# Reading a minibinder interface on a pyrroline-5-carboxylate reductase domain protein

The target is a protein from Actinomycetota containing a pyrroline-5-carboxylate reductase catalytic N-terminal domain.

Target sequence: MNIAVIGTGNVGRTLGEALTSAGHTVTYGSRGQEGSVAASLETAEAVIVAIPGDAVPSFAREHADALTGKVVVDATNTFGGGPLHSAAAFAPGTRYVRAFNALGWENFENPVFDGGVADLLFSCEESERETAETLIRDVGLNPVHLGAGQYDVLDGLFFLWFALVNSQGRGRHLAVKVLL

The starting design is a helical minibinder of 66 residues.

Starting sequence: SKNEEFIRILRELMAQFLASKDPKERKELADEMYYKMTHYFYDPDGNEPEAEKLIYDTLIELKANS

A model of the two together, with the target as the first chain:
Amino acid sequence: MNIAVIGTGNVGRTLGEALTSAGHTVTYGSRGQEGSVAASLETAEAVIVAIPGDAVPSFAREHADALTGKVVVDATNTFGGGPLHSAAAFAPGTRYVRAFNALGWENFENPVFDGGVADLLFSCEESERETAETLIRDVGLNPVHLGAGQYDVLDGLFFLWFALVNSQGRGRHLAVKVLL
Amino acid sequence: SKNEEFIRILRELMAQFLASKDPKERKELADEMYYKMTHYFYDPDGNEPEAEKLIYDTLIELKANS
């Protein structure tokens, strides 16, 4: 699959490296490289958004036409007293997936623990589910679909992870597993 | 270092926020703290434990005072 990764911080880098290793064609875009964002979107079928969350509204406005028909994966978190997710920043009818927001980037480099492969909980409409699950599996994580519109639940999952890392001194290579 | 400067600035903003009784000033200070925390969280040189612990504590404090 042709994949654009927007943002070259740790999240974008580690997701892009994992997807490249799985055989996808990954192109990076960053605001520090003029024209690179637009170029990365030209042939992309899926777009991973991994920039600071407060930059997402301008990105979504500037590239609205290029995003049309593509699967848009929101891996961002915006501290601001409101939602962490950026769902409201994208045009109505966007093929939006909320994923990769509730784990540290260390889990994208190493998704395996003593208890098995870490779960990656995500939310999207059923039409995007197969693409989202493919991307998550190809990062090496086990996809767990929450149904449509569960973006606030995934924001809550970020805060659970952040509390475990920071209030309990557990380190960032920490993940969840749904036991059945 | 960049992490020490971030920690110093974030603590100063929180102290000013807690001392302010002007709703407009409090909002501006909170917004600046949110901006700095969001950008630090995505900094490729970030994720230092002390700085992230301060972000965690700051988010709790802002929520309690919103």

The target's site includes loops bearing Gly9, Pro52, Phe79 and Arg172, and helical residues such as Asp54, Trp105, Phe162 and Asn166. All structures and changes in binding here are computed, not measured. Each candidate carries mutations in the template, the best binder so far.

## 1. Positions 56 and 59

What happens when Tyr56 changes to Arg and Leu59 to Phe, both in helix 3?

The modelled interface deteriorates sharply, and no reliable pose emerges. In the template, Tyr56 lies against target Phe162, Ala163, Asn166 and Ser167, while Leu59 meets target Phe79. Arginine may replace the ring poorly, though either mutation could be responsible.

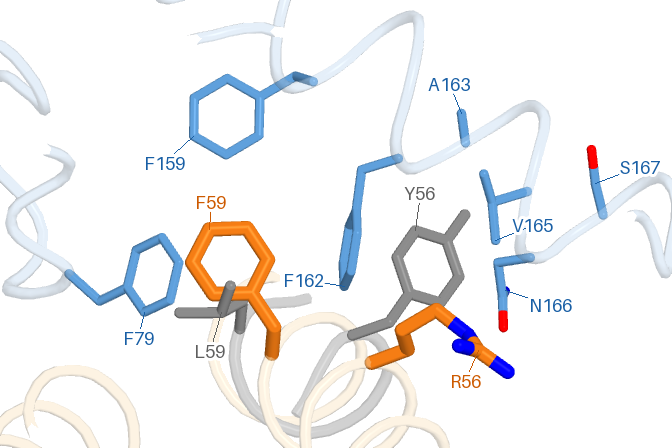
Tyr56 to Arg and Leu59 to Phe near target Phe79, Phe162 and Asn166, with old side chains gray, new ones orange and target residues blue. Dashes in these pictures mark polar contacts in a single prediction; a bond that most other predictions lack is treated as absent in the text.

## 2. Positions 55 and 59

How does helix 3 fare with Ile55 to Phe and Leu59 to Phe?

Predicted binding is greatly reduced. Ile55 originally touches target Phe162; both new rings reach target Phe79 and Phe162. However, binder Met37 loses target Phe79 and binder Phe41 loses target Phe162, suggesting that the added bulk crowds helix 2.

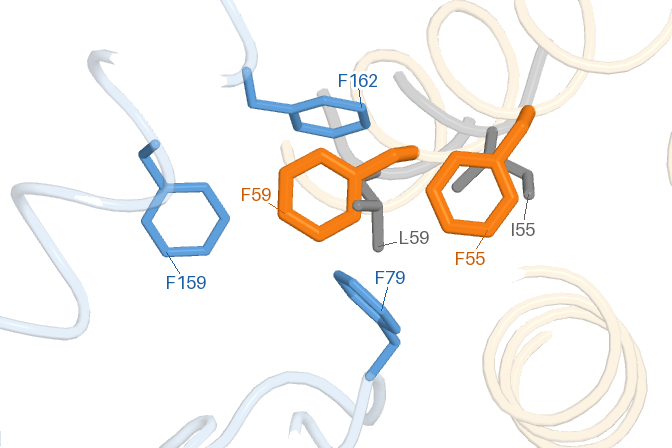
Ile55 to Phe and Leu59 to Phe beside target Phe79, Phe159 and Phe162.

## 3. Positions 42 and 59

What follows from Tyr42 to Met in helix 2, with Leu59 to Glu?

The candidate comes out far behind in the prediction, with its placement uncertain. It gives up a tyrosine that rests on target Ala50, Ile51, Pro52 and Thr76 and hydrogen-bonds to the target backbone at Ala75 and Asn77. Replacing a hydrophobic partner of target Phe79 with a charge may also be costly.

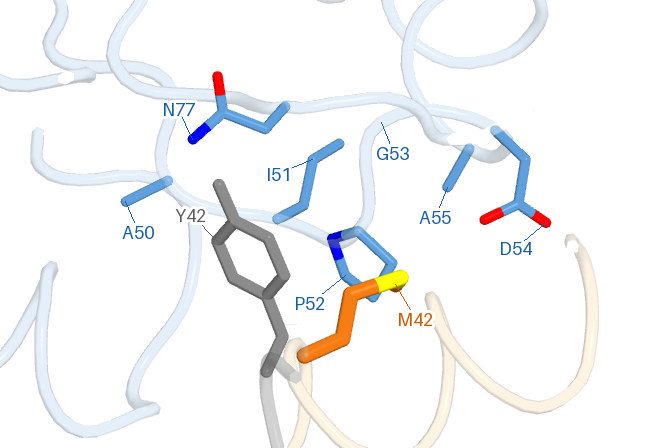
Tyr42 to Met overlaid on the template's pose, near target Ala50, Pro52 and Asn77.

## 4. Positions 47, 52 and 53

What is the effect of Asn47 to Met in the loop, plus Glu52 to Leu and Lys53 to Arg in helix 3?

Predicted binding is essentially unchanged, and the template stays. Asn47's hydrogen bond to target Trp105 and Glu52's salt bridge to target Arg172 disappear. Leu52 instead nestles against target Phe162 and Arg172, and Arg53 hydrogen-bonds to target Asn166, which may compensate.

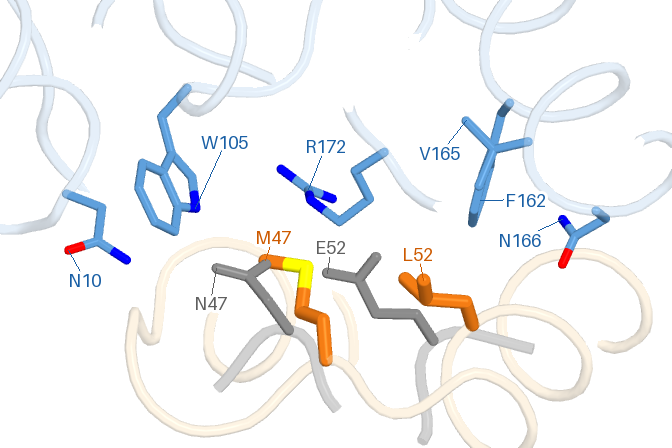
Asn47 to Met and Glu52 to Leu near target Trp105, Phe162 and Arg172.

## 5. Positions 47, 52 and 55

How do Asn47 to His, Glu52 to Lys and Ile55 to Val compare with the template?

They are computed to be strongly unfavorable. Lys52 puts a positive charge beside target Arg172, probably turning attraction into repulsion. His47 also lacks the bond to target Trp105, while Val55 still touches target Phe162.

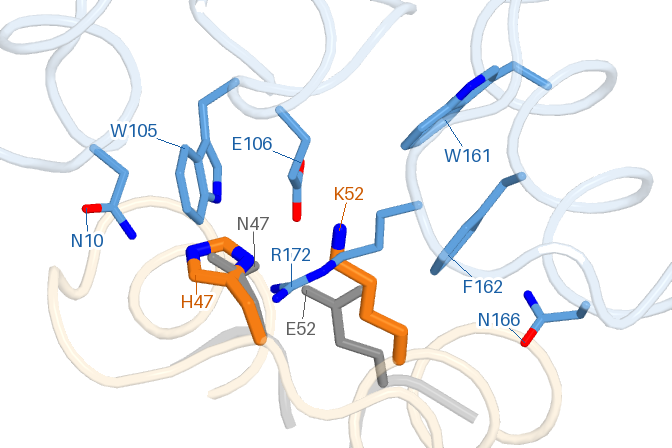
Asn47 to His and Glu52 to Lys near target Trp105 and Arg172.

## 6. Positions 38 and 56

What comes of Thr38 to Arg in helix 2, together with Tyr56 to Lys?

The pair is predicted to impair binding severely, leaving no dependable pose. Thr38 normally touches target Pro52 and hydrogen-bonds to the backbone of target Phe79, a spot that may be too tight for arginine. Tyr56 again gives way to a flexible, charged chain.

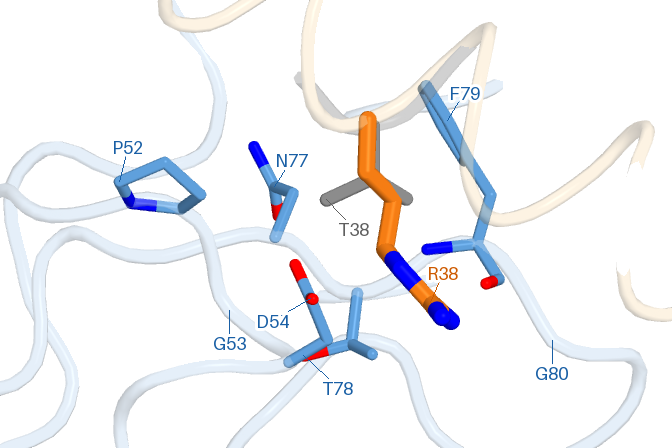
Thr38 to Arg overlaid on the template's pose, near target Pro52, Asp54 and Phe79.

## 7. Positions 38 and 42

How does the interface respond to Thr38 to Asp and Tyr42 to Val?

The modelled interface deteriorates badly. Asp38 keeps the bond to target Phe79 but sits near target Asp54, where like charges probably repel. Of the tyrosine's partners, Val42 retains only target Pro52.

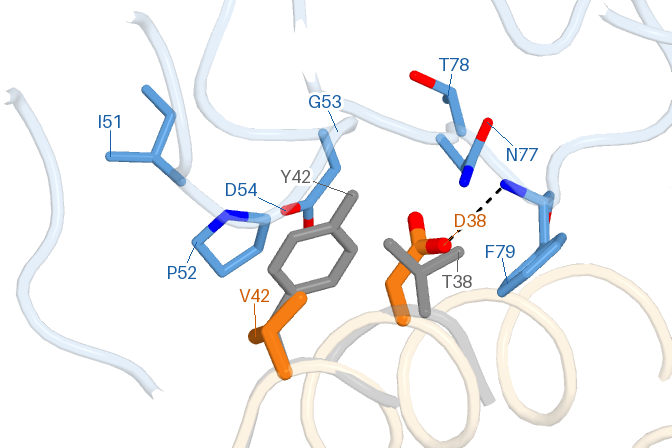
Thr38 to Asp and Tyr42 to Val near target Pro52, Asp54 and Phe79.

## 8. Positions 42 and 45

What results from Tyr42 to Asn, with Asp45 to Gly in the loop?

Predicted binding is improved, and this candidate becomes the template. Asn42 touches only target Pro52, so the tyrosine's wider contacts are dispensable here. Position 45 has no lasting contact before or after, but binder Pro44 now meets target Gly9. A smaller side chain or a more flexible backbone may let the loop settle; the two effects are not separated.

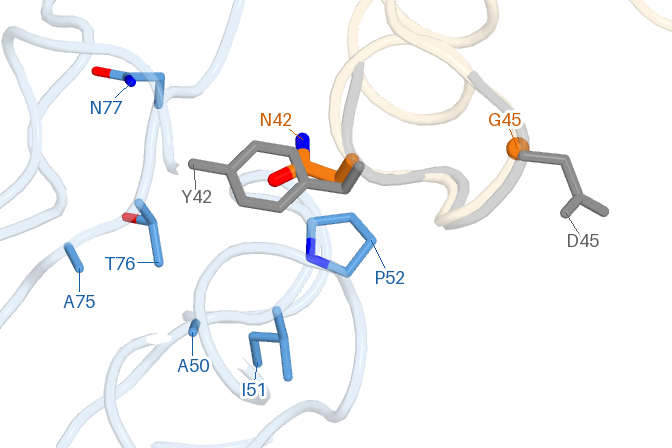
Tyr42 to Asn and Asp45 to Gly, shown with target Ala50, Pro52 and Asn77.

## 9. Positions 24, 35 and 41

How does helix 2 fare with Lys24 to Ala, Tyr35 to Lys and Phe41 to Met?

The candidate comes out ahead in the prediction and becomes the template. Met41 keeps target Phe79 and Phe162 but releases Phe158, and binder Met37 regains target Phe79. Flexible methionine may fit these rings more easily. Lys35 only grazes target Asp54, which Tyr35 rested against, and position 24 stays off the interface. No single mutation can be credited.

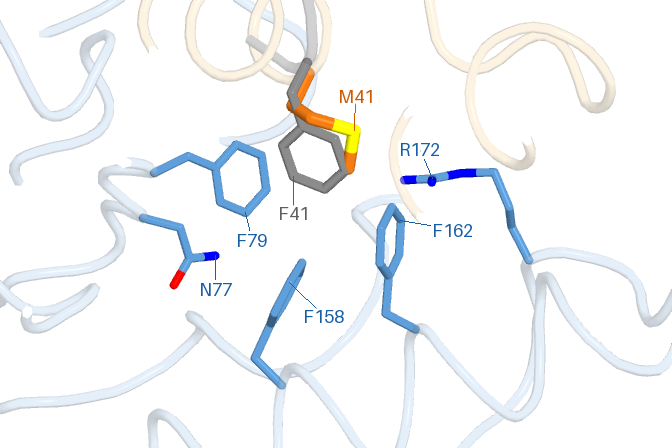
Phe41 to Met among target Phe79, Phe158 and Phe162.

## 10. Positions 42 and 55

What do Asn42 to Leu and Ile55 to Met do to the new template?

They are predicted to impair binding heavily. Leu42 adds target Val11 and Ile51 to its Pro52 contact, plus a backbone hydrogen bond with target Asn10, and Met55 keeps target Phe162. These contacts do not explain the decline.

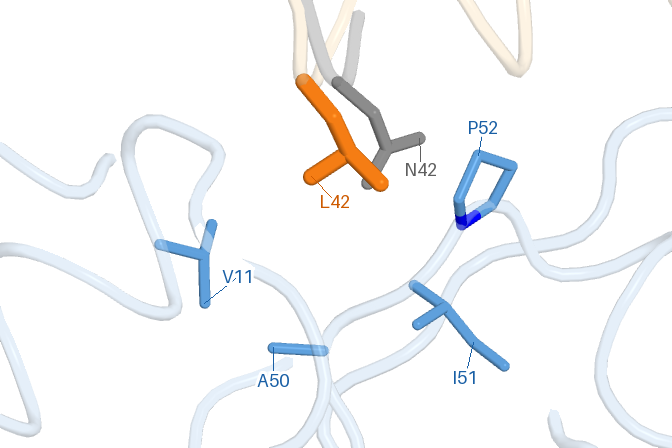
Asn42 to Leu near target Val11, Ile51 and Pro52.

## 11. Positions 26 and 66

What about Arg26 to Lys in helix 2 and Ser66 to Gln at the C-terminus?

Predicted binding is about the same, so the template stands. Neither original residue holds a steady contact, nor does Lys26, and Gln66 merely brushes target Gly81.

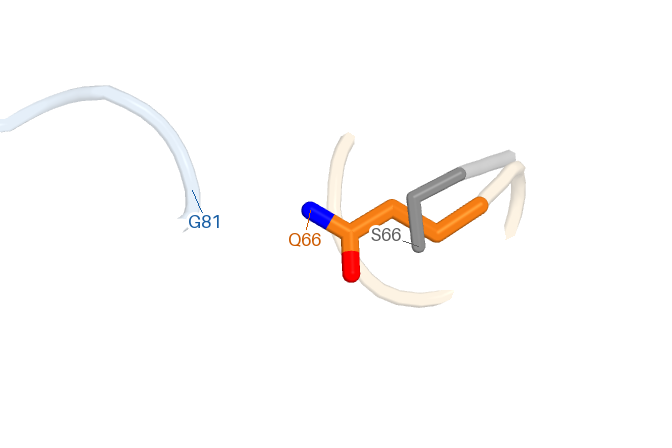
Ser66 to Gln near target Gly81.

## 12. Positions 34, 38 and 52

What is the outcome of Tyr34 to Met in helix 2, Thr38 to Ser and Glu52 to Leu?

The combination is computed to be highly unfavorable, and no trustworthy pose is found. Leu52 was tolerated in candidate 4, albeit in different company, so suspicion falls on helix 2. The mutations there remove a ring lying on target Phe79 and Gly80 and trim the threonine beside target Pro52.

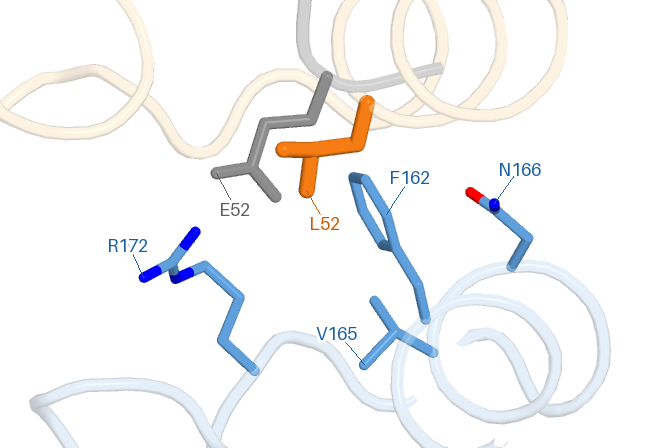
Glu52 to Leu near target Phe162, Val165 and Arg172.

## 13. Positions 18 and 47

How does the binder respond to Leu18 to Lys in helix 1 and Asn47 to Glu?

Predicted binding is reduced. Asn47 hydrogen-bonds to target Asn10 and Trp105 and touches Arg172, whereas Glu47 makes no stable contact. Binder Pro44 also leaves target Gly9, suggesting a loosened loop. Position 18 is off the interface but could affect the fold.

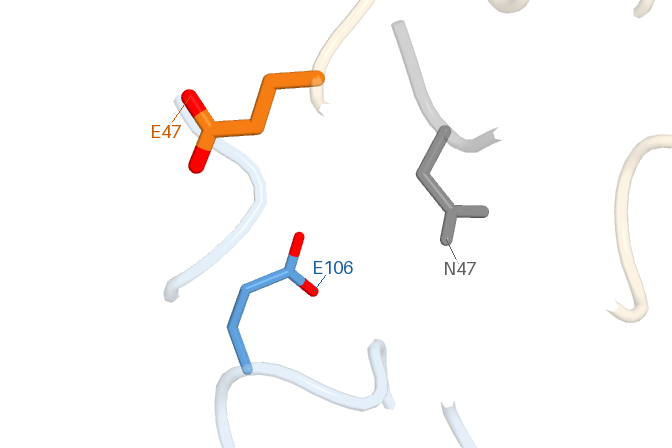
Asn47 to Glu near target Glu106, with the template overlaid on the candidate's pose.

## 14. Positions 34, 52 and 53

What happens with Tyr34 to Phe, Glu52 to His and Lys53 to Gln?

This candidate falls far behind in the prediction. Phe34 and Gln53 preserve their predecessors' contacts. His52 trades the salt bridge to target Arg172 for a hydrogen bond and loses target Phe162. Binder Asn47 also lets go of target Trp105 and Arg172, so the disturbance may spread into the loop.

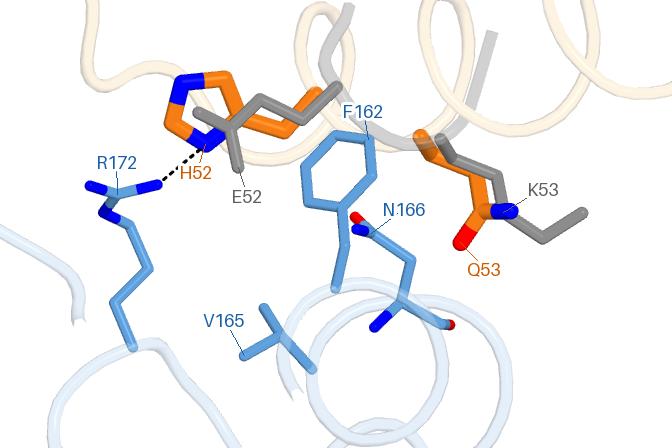
Glu52 to His and Lys53 to Gln near target Phe162, Asn166 and Arg172.

## 15. Positions 34, 47 and 52

What follows from Tyr34 to Glu, Asn47 to Asp and Glu52 to Phe?

The modelled interface deteriorates steeply. Glu34 brings a like charge near target Asp54, Asp47 loses the asparagine's contacts, and binder Thr38 loses its bond to target Phe79. Phe52 gains target Val165 but forfeits the salt bridge, and the added packing apparently cannot offset these losses.

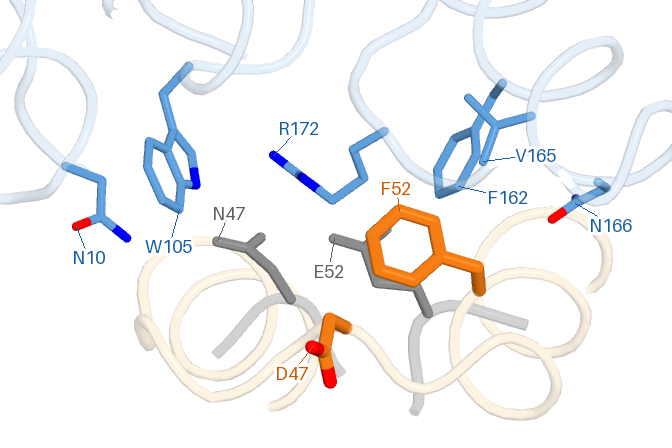
Asn47 to Asp and Glu52 to Phe near target Trp105, Val165 and Arg172.

## What this target wants

Candidate 9 is the best overall, with a confidently modelled interface and better predicted binding than the start. It carries Lys24 to Ala, Tyr35 to Lys, Phe41 to Met, Tyr42 to Asn and Asp45 to Gly.

Final sequence: SKNEEFIRILRELMAQFLASKDPAERKELADEMYKKMTHYMNDPGGNEPEAEKLIYDTLIELKANS

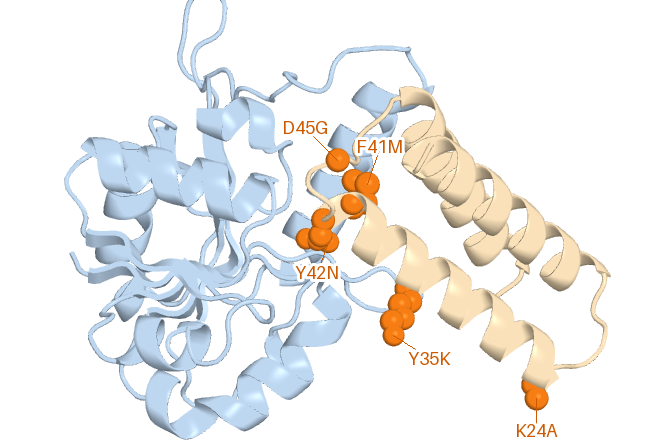
The final complex, with the target pale blue, the binder pale orange and side chains that differ from the start as orange spheres.

Because mutations came in groups, preferences at single positions are inferences. The predictions favor covering target Phe79 and Phe162 with medium-sized hydrophobic side chains, the binder's Met37, Met41, Ile55 and Leu59, flanked by the rings of Tyr34 and Tyr56. Around target Pro52 they favor small Thr38, which bonds to the target backbone, His39, which bonds to target Asp54, and compact, polar Asn42, paired with Gly45 in the loop.

Neutral Asn47 suits target Asn10 and Trp105, and acidic Glu52 suits target Arg172, although Met47 and Leu52 are tolerated together with Arg53. The predictions argue against acids at binder positions 34, 38 and 47, positive charges at 52 and 56, and paired phenylalanines at 55 and 59.